Nanobody variants against very short patch repair endonuclease

The target is very short patch repair endonuclease from Actinomycetota.

Target sequence: MRRNRCRDTAAELAVRRELHRRGYRFLVDATPAGTNRRRRADVVLRGPRIALFVDGCFWHSCPEHLHLPRANADWWRAKLASVVARDRDTDRHLLEHGWWPTRAWEHEDPADVVDDVAVAVRLRRILAALA

Starting nanobody sequence: QVQLQESGGGLVQPGGSLRLSCAASGFIIYDYSMSWVRQAPGEGREWVSSINGMRDRSYYADSVKGRFTIARDNVKNTLYLLMDSLKSDDTAVYYCAKGKGEYGERGDIDYWGQGTQVTVSS

A model of the two together, with the target as the first chain:
């Protein structure tokens, strides 16, 4: 039986370590406030209302690393498409509730991932101050 | 109908900063690759920066790396370019561009904005 989700993957831990190193406060494997309890994000930054997902390349159809198994290709195509559809549905739900979803691939450098988060945090703070 | 409206350009001295905005309507900016492209007088268009749809991975031309920051406000459906340490050779019309899908490739742009002028001179 394949694991549907592996909490605390090496990629997740690396990103969390980098967030911590840069002084961010965050929740792990949490439901963003005011959203559907089943929509848990790998990392939640409450202040800027950012929900971060660290996606595995196979299950979430990374364009650089996805290679469909040759056996049962139609089955795998449908299975992986359902995961992508769930990702999109989750992201729309979060956006509708004032959260900023963002997704990083497991293969990405954690420093680059957190640089992108830092920009998002800075932008949201600037825009909130101008409101 | 897809529309992209840039603003925030202007005249600035070398070393200065500007924030460009691109208000998008007719589509959800989160779903698409978005880019900034610039054109200096008498030059062709030069790619500046892109950000992937659904993924906040950003990319920069070498000439602007470390000085410019692309970012996306998914709540306001607005793309930004934060420009610091501006140089005279950054003078150009800056265009916001929408990609056809989540991942940007040269030649996969389907809509352009009208552009906003950035002039860097002492």
């Amino acid at each position: 039986m394949r694991r549907n989700r592996c909490r605390d993957t090496a990629a997740e831990l690396a990103v969390r370590r980098e967030l911590h190193r840069r002084g961010y406060r965050f929740l792990v494997d949490a439901t963003p406030a005011g959203t559907n309890r089943r929509r848990r994000a790998d990392v939640v930054l409450r202040g800027p209302r950012i929900a971060l997902f660290v996606d595995g390349c196979f299950w979430h159809s990374c364009p650089e690393h996805l290679h469909l198994p040759r056996a049962n290709a139609d089955w795998w195509r449908a299975k992986l498409a359902s995961v992508v559809a769930r990702d999109r549905d989750t992201d729309r739900h979060l956006l509708e509730h004032g959260w900023w979803p963002t997704r990083a691939w497991e293969h990405e450098d954690p420093a680059d991932v957190v640089d992108d988060v830092a920009v998002a945090v800075r932008l949201r703070r600037i825009l909130a101050a101008l409101a | 109908q897809v529309q992209l409206q840039e603003s925030g350009g202007g005249l600035v001295q070398p070393g200065g900063s500007l924030r460009l905005s691109c208000a998008a309507s007719g589509f959800i900016i989160y779903d698409y690759s978005m880019s900034w492209v610039r054109q200096a007088p008498g030059e062709g268009r030069e790619w500046v920066s892109s950000i992937n749809g659904m993924r906040d991975r950003s990319y920069y031309a070498d000439s602007v790396k470390g000085r410019f920051t692309i970012a996306r406000d998914n709540v306001k459906n607005t793309l930004y370019l934060l420009m610091d340490s501006l140089k005279s050779d950054d003078t150009a019309v800056y265009y916001c561009a929408k990609g056809k899908g989540e991942y940007g490739e040269r030649g996969d742009i389907d809509y352009w904005g009208q552009g906003t002028q950035v002039t860097v001179s002492s």

All structures and effects on binding described here are computed, and none is measured by experiment.

Design 1. The model suggests that Y30H leaves affinity for the target about where it is in the starting design. In the binder's CDR1, Y30 hydrogen-bonds to target D91 and lies against target D91, L95 and P101. Histidine keeps all of these contacts, probably because it too is a flat ring with a polar group. The starting design remains the running best.

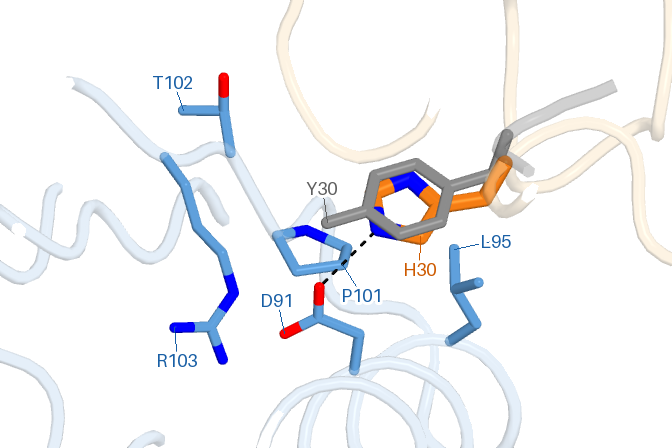
Y30H is shown with the old side chain in gray, the new one in orange, and target D91, L95 and P101 among the residues in blue. Throughout, dashed lines are the polar contacts of just the one model drawn; only those that persist from model to model count as bonds in the text.

Design 2. Introduced into the running best, D56N produces essentially no net change in predicted binding. Aspartate and asparagine at this CDR2 position both touch target T102 and hydrogen-bond to it. The amide has nearly the shape of the carboxylate, so the negative charge appears dispensable here. The edit is not carried forward.

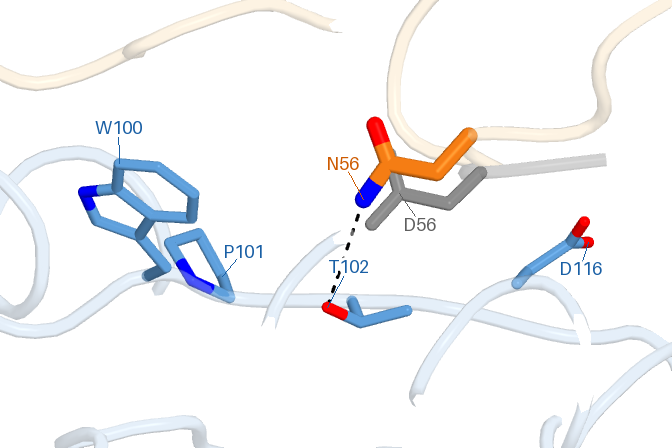
D56N is shown beside target W100, P101, T102 and D116.

Design 3. The modeled complex suggests that Y30I, versus the running best, loosens binding to the target. Isoleucine has neither the ring that rests on target L95 and P101 nor a group able to hydrogen-bond to target D91. Either difference could matter, but the variant cannot be placed reliably on the target, so its contacts are unknown. The binder keeps Y30.

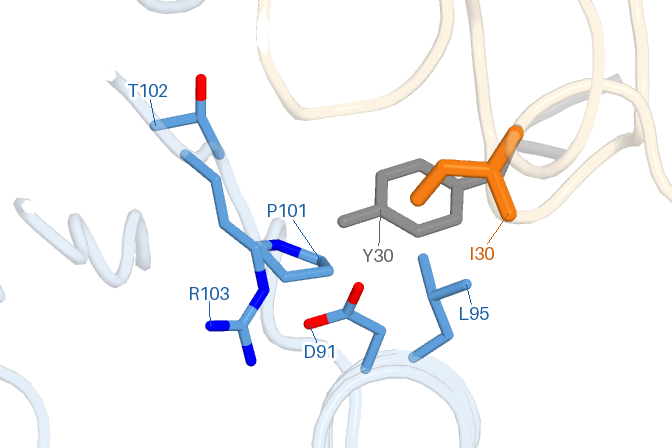
Y30I is shown beside target D91, L95 and P101.

Design 4. For S58Y, predicted binding moves in no clear direction. The binder's S58, in CDR2, only grazes target D116, whereas tyrosine reaches the hydrophobic side chain of target V119. In the binder framework, R19 gains contact with target L130 and Y80 loses contact with target L123. These shifts may offset one another, and the running best is unchanged.

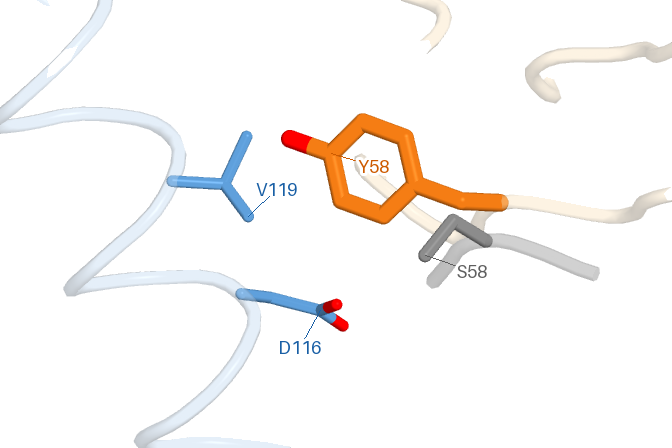
S58Y is shown with target D116 and V119.

Design 5. Binding with R57G is predicted to worsen. In CDR2, R57 forms salt bridges with target E108 and D116 and lies against target D112, an acidic cluster well suited to arginine. Glycine removes that side chain and may also make the loop more flexible, although there is no dependable model of the variant complex to check this against. The binder keeps R57.

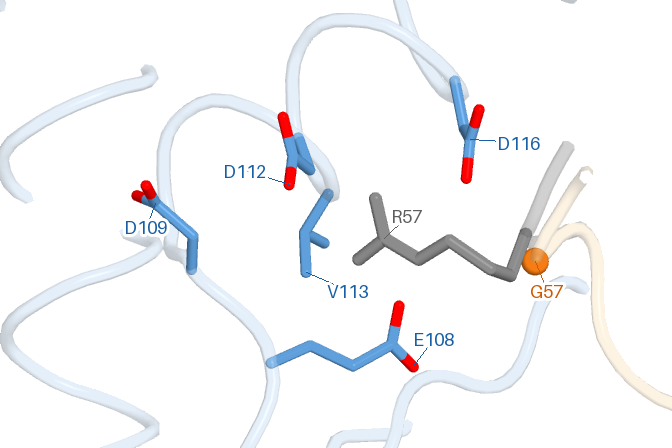
R57G is shown near target E108, D112 and D116.

Design 6. It seems from the computation that R55S, when placed in the running best, is largely inconsequential for binding. The binder's R55, in CDR2, forms a salt bridge with target D55 and contacts target W105 and the like-charged R103. Serine retains only the contact with R103. Relief of charge repulsion may compensate for the lost salt bridge. The edit is not adopted.

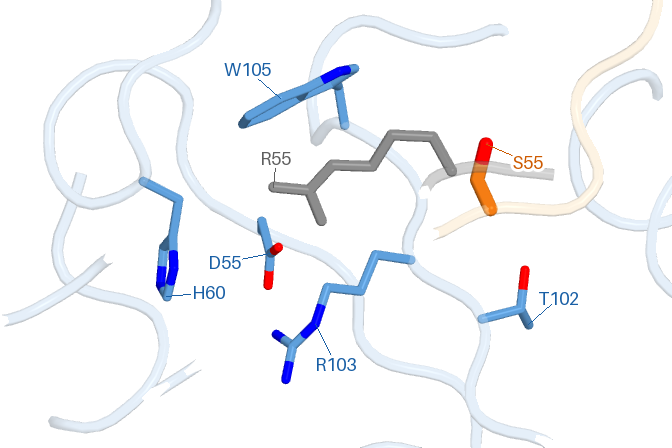
R55S is shown with target D55, R103 and W105.

Design 7. The model suggests that R55W leaves affinity for the target lower than before. Tryptophan cannot replace the salt bridge to target D55, but serine lacks it too and is tolerated. The large, rigid indole may instead fit poorly beside target R103 and W105. This remains an inference because the variant's position on the target is uncertain, and the running best stands.

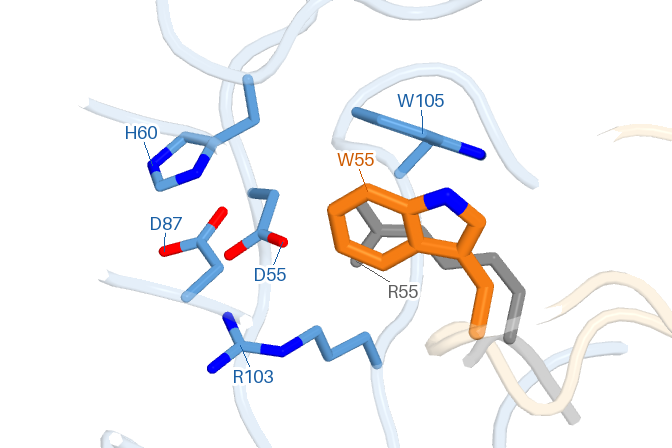
R55W is shown among target D55, H60, D87, R103 and W105.

Design 8. Introduced into the running best, R55L produces a large loss in predicted binding. Leucine brings a branched, nonpolar side chain to a site flanked by target D55 and R103, where it could screen charged groups from water without offering them a partner. No reliable complex is available to account for the size of the loss. The edit is discarded.

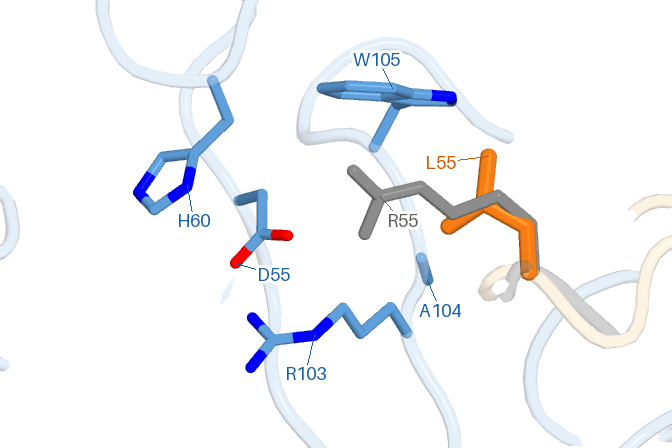
R55L is shown near target D55, R103, A104 and W105.

Design 9. Modeling suggests that Y30L, versus the running best, loosens binding to the target. The new contacts cannot be assigned with confidence, but leucine has no way to reproduce the tyrosine's hydrogen bond to target D91. With histidine tolerated and both aliphatic residues disfavored, this position appears to need a ring, a polar group or both. Y30 stays in the binder.

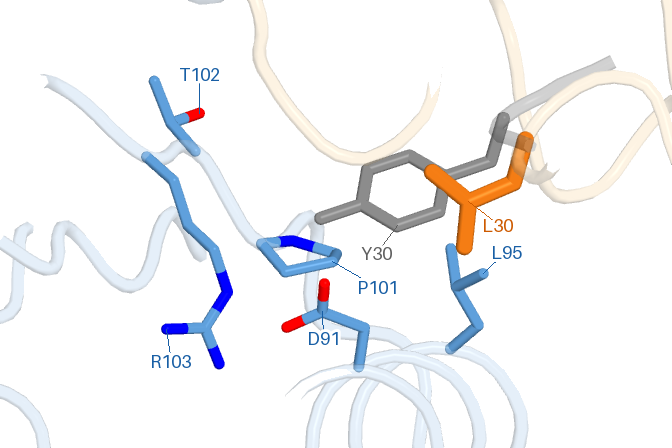
Y30L is shown with target D91, L95 and P101.

Design 10. For M54S, the predicted direction of binding is downward. In CDR2, M54 rests against target R88 while its backbone hydrogen-bonds to the backbone of target R103, a strand residue. Serine could in principle keep the backbone bond but is probably too short to cover R88. The model does not settle on a placement for this variant, and the edit is dropped.

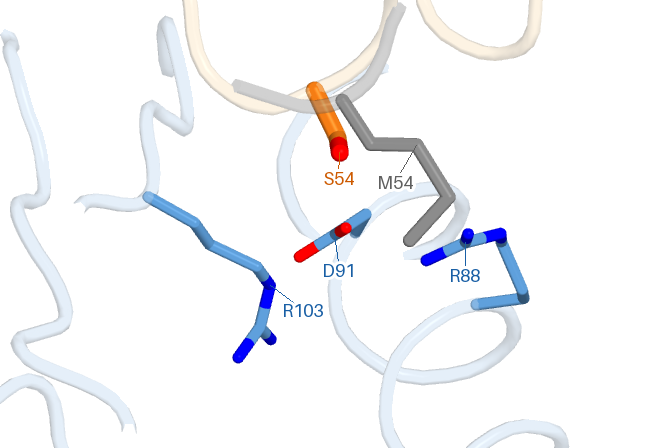
M54S is shown beside target R88, D91 and R103.

Design 11. Binding with R55Q is expected to worsen. Glutamine is polar and fairly long, but it lacks the charge that pairs the binder's R55 with target D55. Its own contacts are unresolved, and those of arginine do not explain why glutamine is disfavored when serine is tolerated. The running best keeps R55.

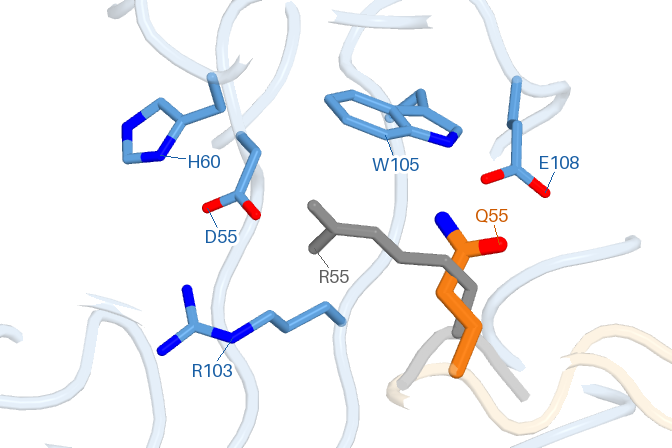
R55Q is shown with target D55, R103, W105 and E108.

Design 12. It seems from the model that S58R, when placed in the running best, is favorable to binding. Where serine scarcely reaches target D116, arginine forms a salt bridge with it, hydrogen-bonds to its backbone and lies against target V119. A charged tip on a long aliphatic stem plausibly suits this acidic and hydrophobic stretch of helix. Elsewhere, binder I28 gains contact with target R92, and binder D56 no longer rests on target T102. The S58R variant becomes the running best.

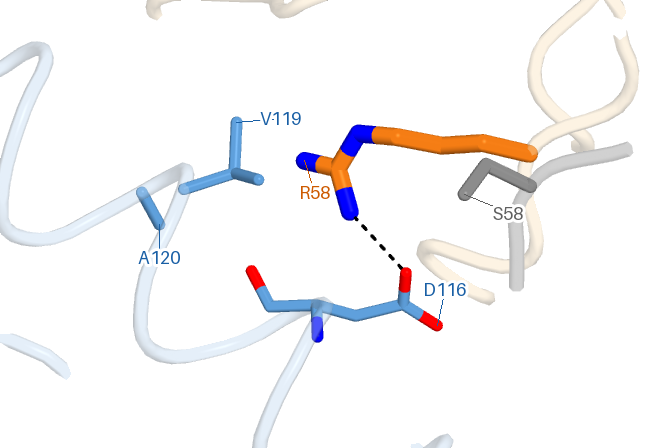
S58R is shown beside target D116, V119 and A120.

Design 13. The model suggests that R55Y leaves affinity about where it is in the running best, which now carries S58R. Tyrosine replaces the salt bridge to target D55 with a hydrogen bond and lies along target R103, A104 and W105. Meanwhile, binder M54 loses its backbone bond to target R103, and binder V75 loses contact with target W100. Gains and losses appear to balance, and the edit is not kept.

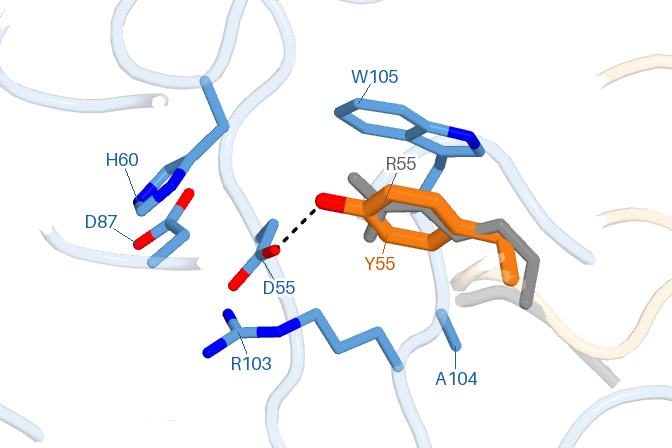
R55Y is shown among target D55, R103, A104 and W105.

Design 14. Introduced into the running best, R57E produces a loss in computed binding. In this background, the binder's R57 forms salt bridges with target E108 and D112. Glutamate gives up both and places a negative charge near E108. It gains a hydrogen bond to target W105, which apparently does not make up for the charge mismatch. R57 is retained.

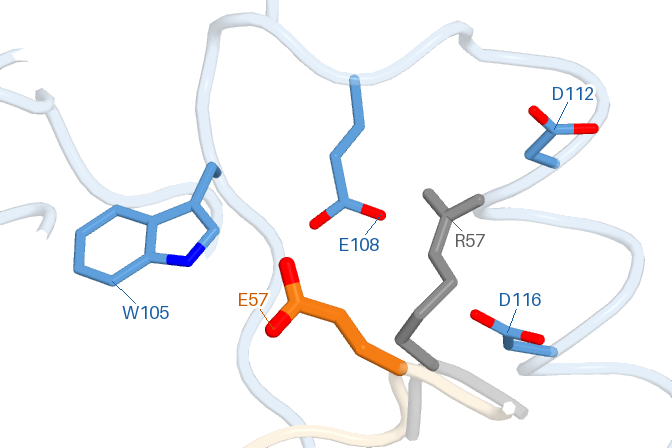
R57E is shown with target W105, E108, D112 and D116.

Design 15. The modeled complex suggests that R57Y, versus the running best, weakens binding. Tyrosine contacts target W105 and hydrogen-bonds to target E108, but it forms no salt bridge. The binder also loses its backbone bond to target R103 and the contacts of its I28 and V75 with target R92 and W100. Together with the glycine and glutamate results, this points to a preference for positive charge, and R57 again stays.

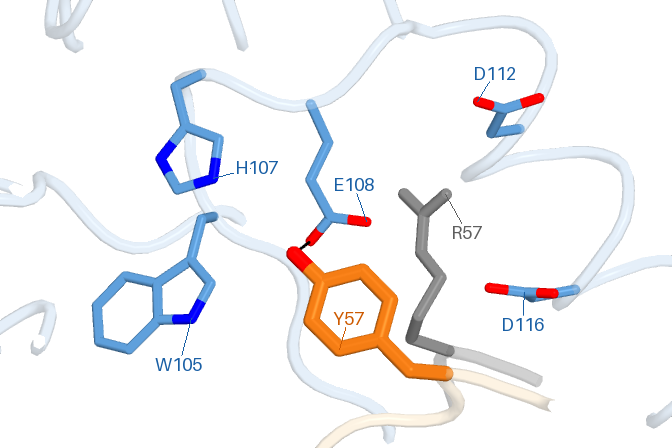
R57Y is shown near target W105, H107, E108, D112 and D116.

Design 16. For R58L, the predicted direction of binding is upward. Leucine gives up arginine's polar bonds to target D116 and keeps the contact with target V119. Binder R19 gains contact with target L130, and binder R55 moves from target D55 and W105 to A104 and E108, taking over the E108 salt bridge from binder R57. Tyrosine also reaches V119 without benefit, so the gain may reflect leucine's particular fit or this wider rearrangement. R58L is carried forward into the running best.

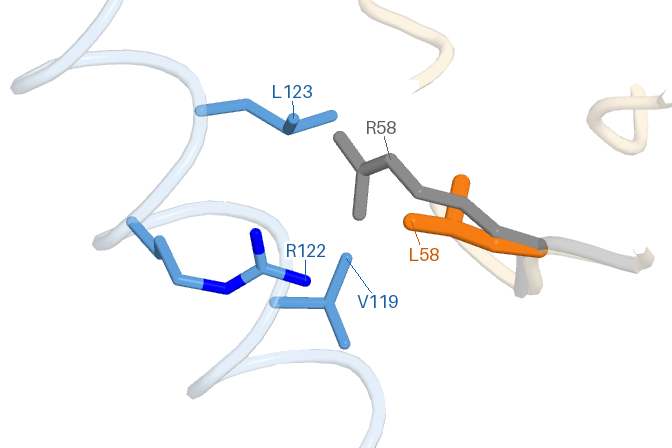
R58L is shown with target V119, R122 and L123, with the previous binder superimposed on the new pose.

Design 17. Binding with M54R is predicted to improve. Like methionine, arginine lies against target R88 and keeps the backbone hydrogen bond to target R103, although it now brings two positive charges close together. Arginine side chains can stack, and the nearby target D91 might offset the charge, but the modeled contacts do not themselves explain the gain. M54R joins L58 in the running best.

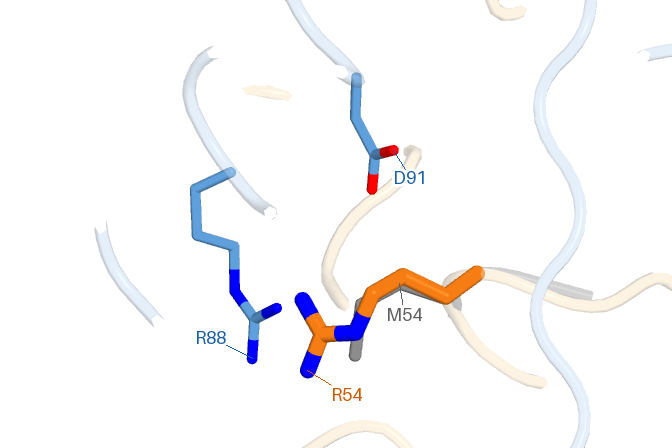
M54R is shown beside target R88 and D91.

Design 18. It seems from the computation that R54D, when placed in the running best, is strongly unfavorable to binding. Charge alone would suggest that aspartate complements target R88. Like serine, however, it may be too short to lie along that side chain as methionine and arginine do, and it may also be repelled by target D91. Both ideas are tentative without a trustworthy structure of the variant. The binder keeps R54.

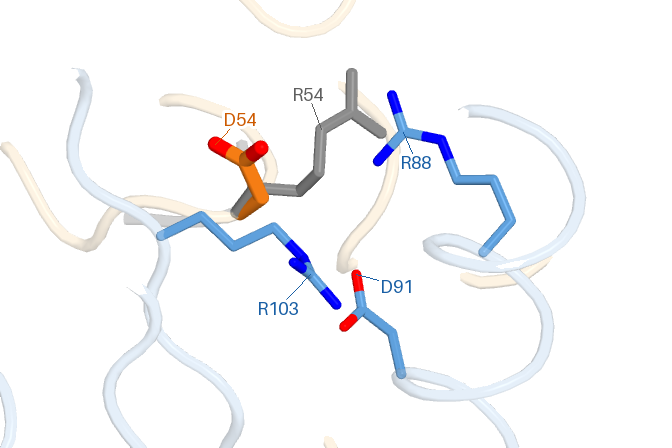
R54D is shown with target R88, D91 and R103.

The best design overall is design 17, which differs from the start by M54R and S58L. Its predicted binding is far better than that of the starting nanobody, and its interface is modeled with moderate confidence.

Final nanobody sequence: QVQLQESGGGLVQPGGSLRLSCAASGFIIYDYSMSWVRQAPGEGREWVSSINGRRDRLYYADSVKGRFTIARDNVKNTLYLLMDSLKSDDTAVYYCAKGKGEYGERGDIDYWGQGTQVTVSS

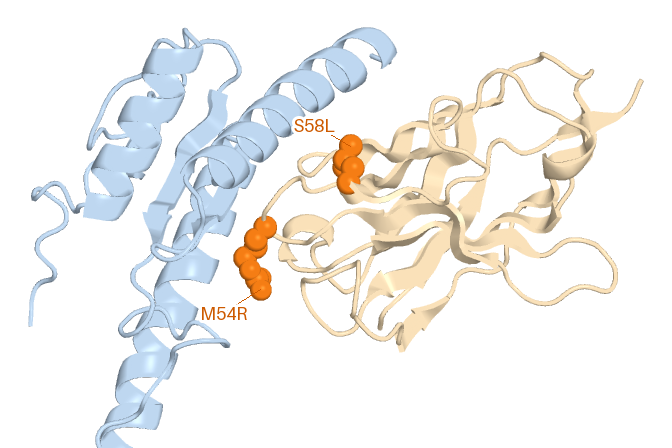
The whole final complex is shown with the target in pale blue, the binder in pale orange, and the side chains that differ from the start as orange spheres.

The predictions favor a binder whose CDR2 lies against the target strand around R103 and the helix bearing D116 and V119. CDR1 adds a neighboring patch, where binder Y30 meets target D91, L95 and P101, and binder I28 and D31 meet target R92. The framework also takes part, with binder R19, D73 and Y80 covering target L127 and L130, and binder N74 touching target W100. Outside CDR2, only position 30 is tested by edits. It favors a ring that can hydrogen-bond, either tyrosine or histidine, over leucine or isoleucine.

Within CDR2, the predictions favor a long side chain at position 54, with arginine ahead of methionine, and a positive charge at position 57, facing the target's acidic cluster. Position 58 does best with leucine against target V119, followed by arginine. Position 56 accepts aspartate or asparagine in the starting background. At position 55, serine and tyrosine match arginine in the backgrounds tested, but that tolerance may not extend to the final complex, where binder R55 pairs with target E108 and D116.

The CDR2 choices predicted to weaken binding are serine and especially aspartate at position 54; tryptophan, glutamine and especially leucine at position 55; and glycine, glutamate or tyrosine at position 57. Overall, the models favor a basic CDR2 with long side chains, flanked by a leucine on the target helix and a polar ring in CDR1.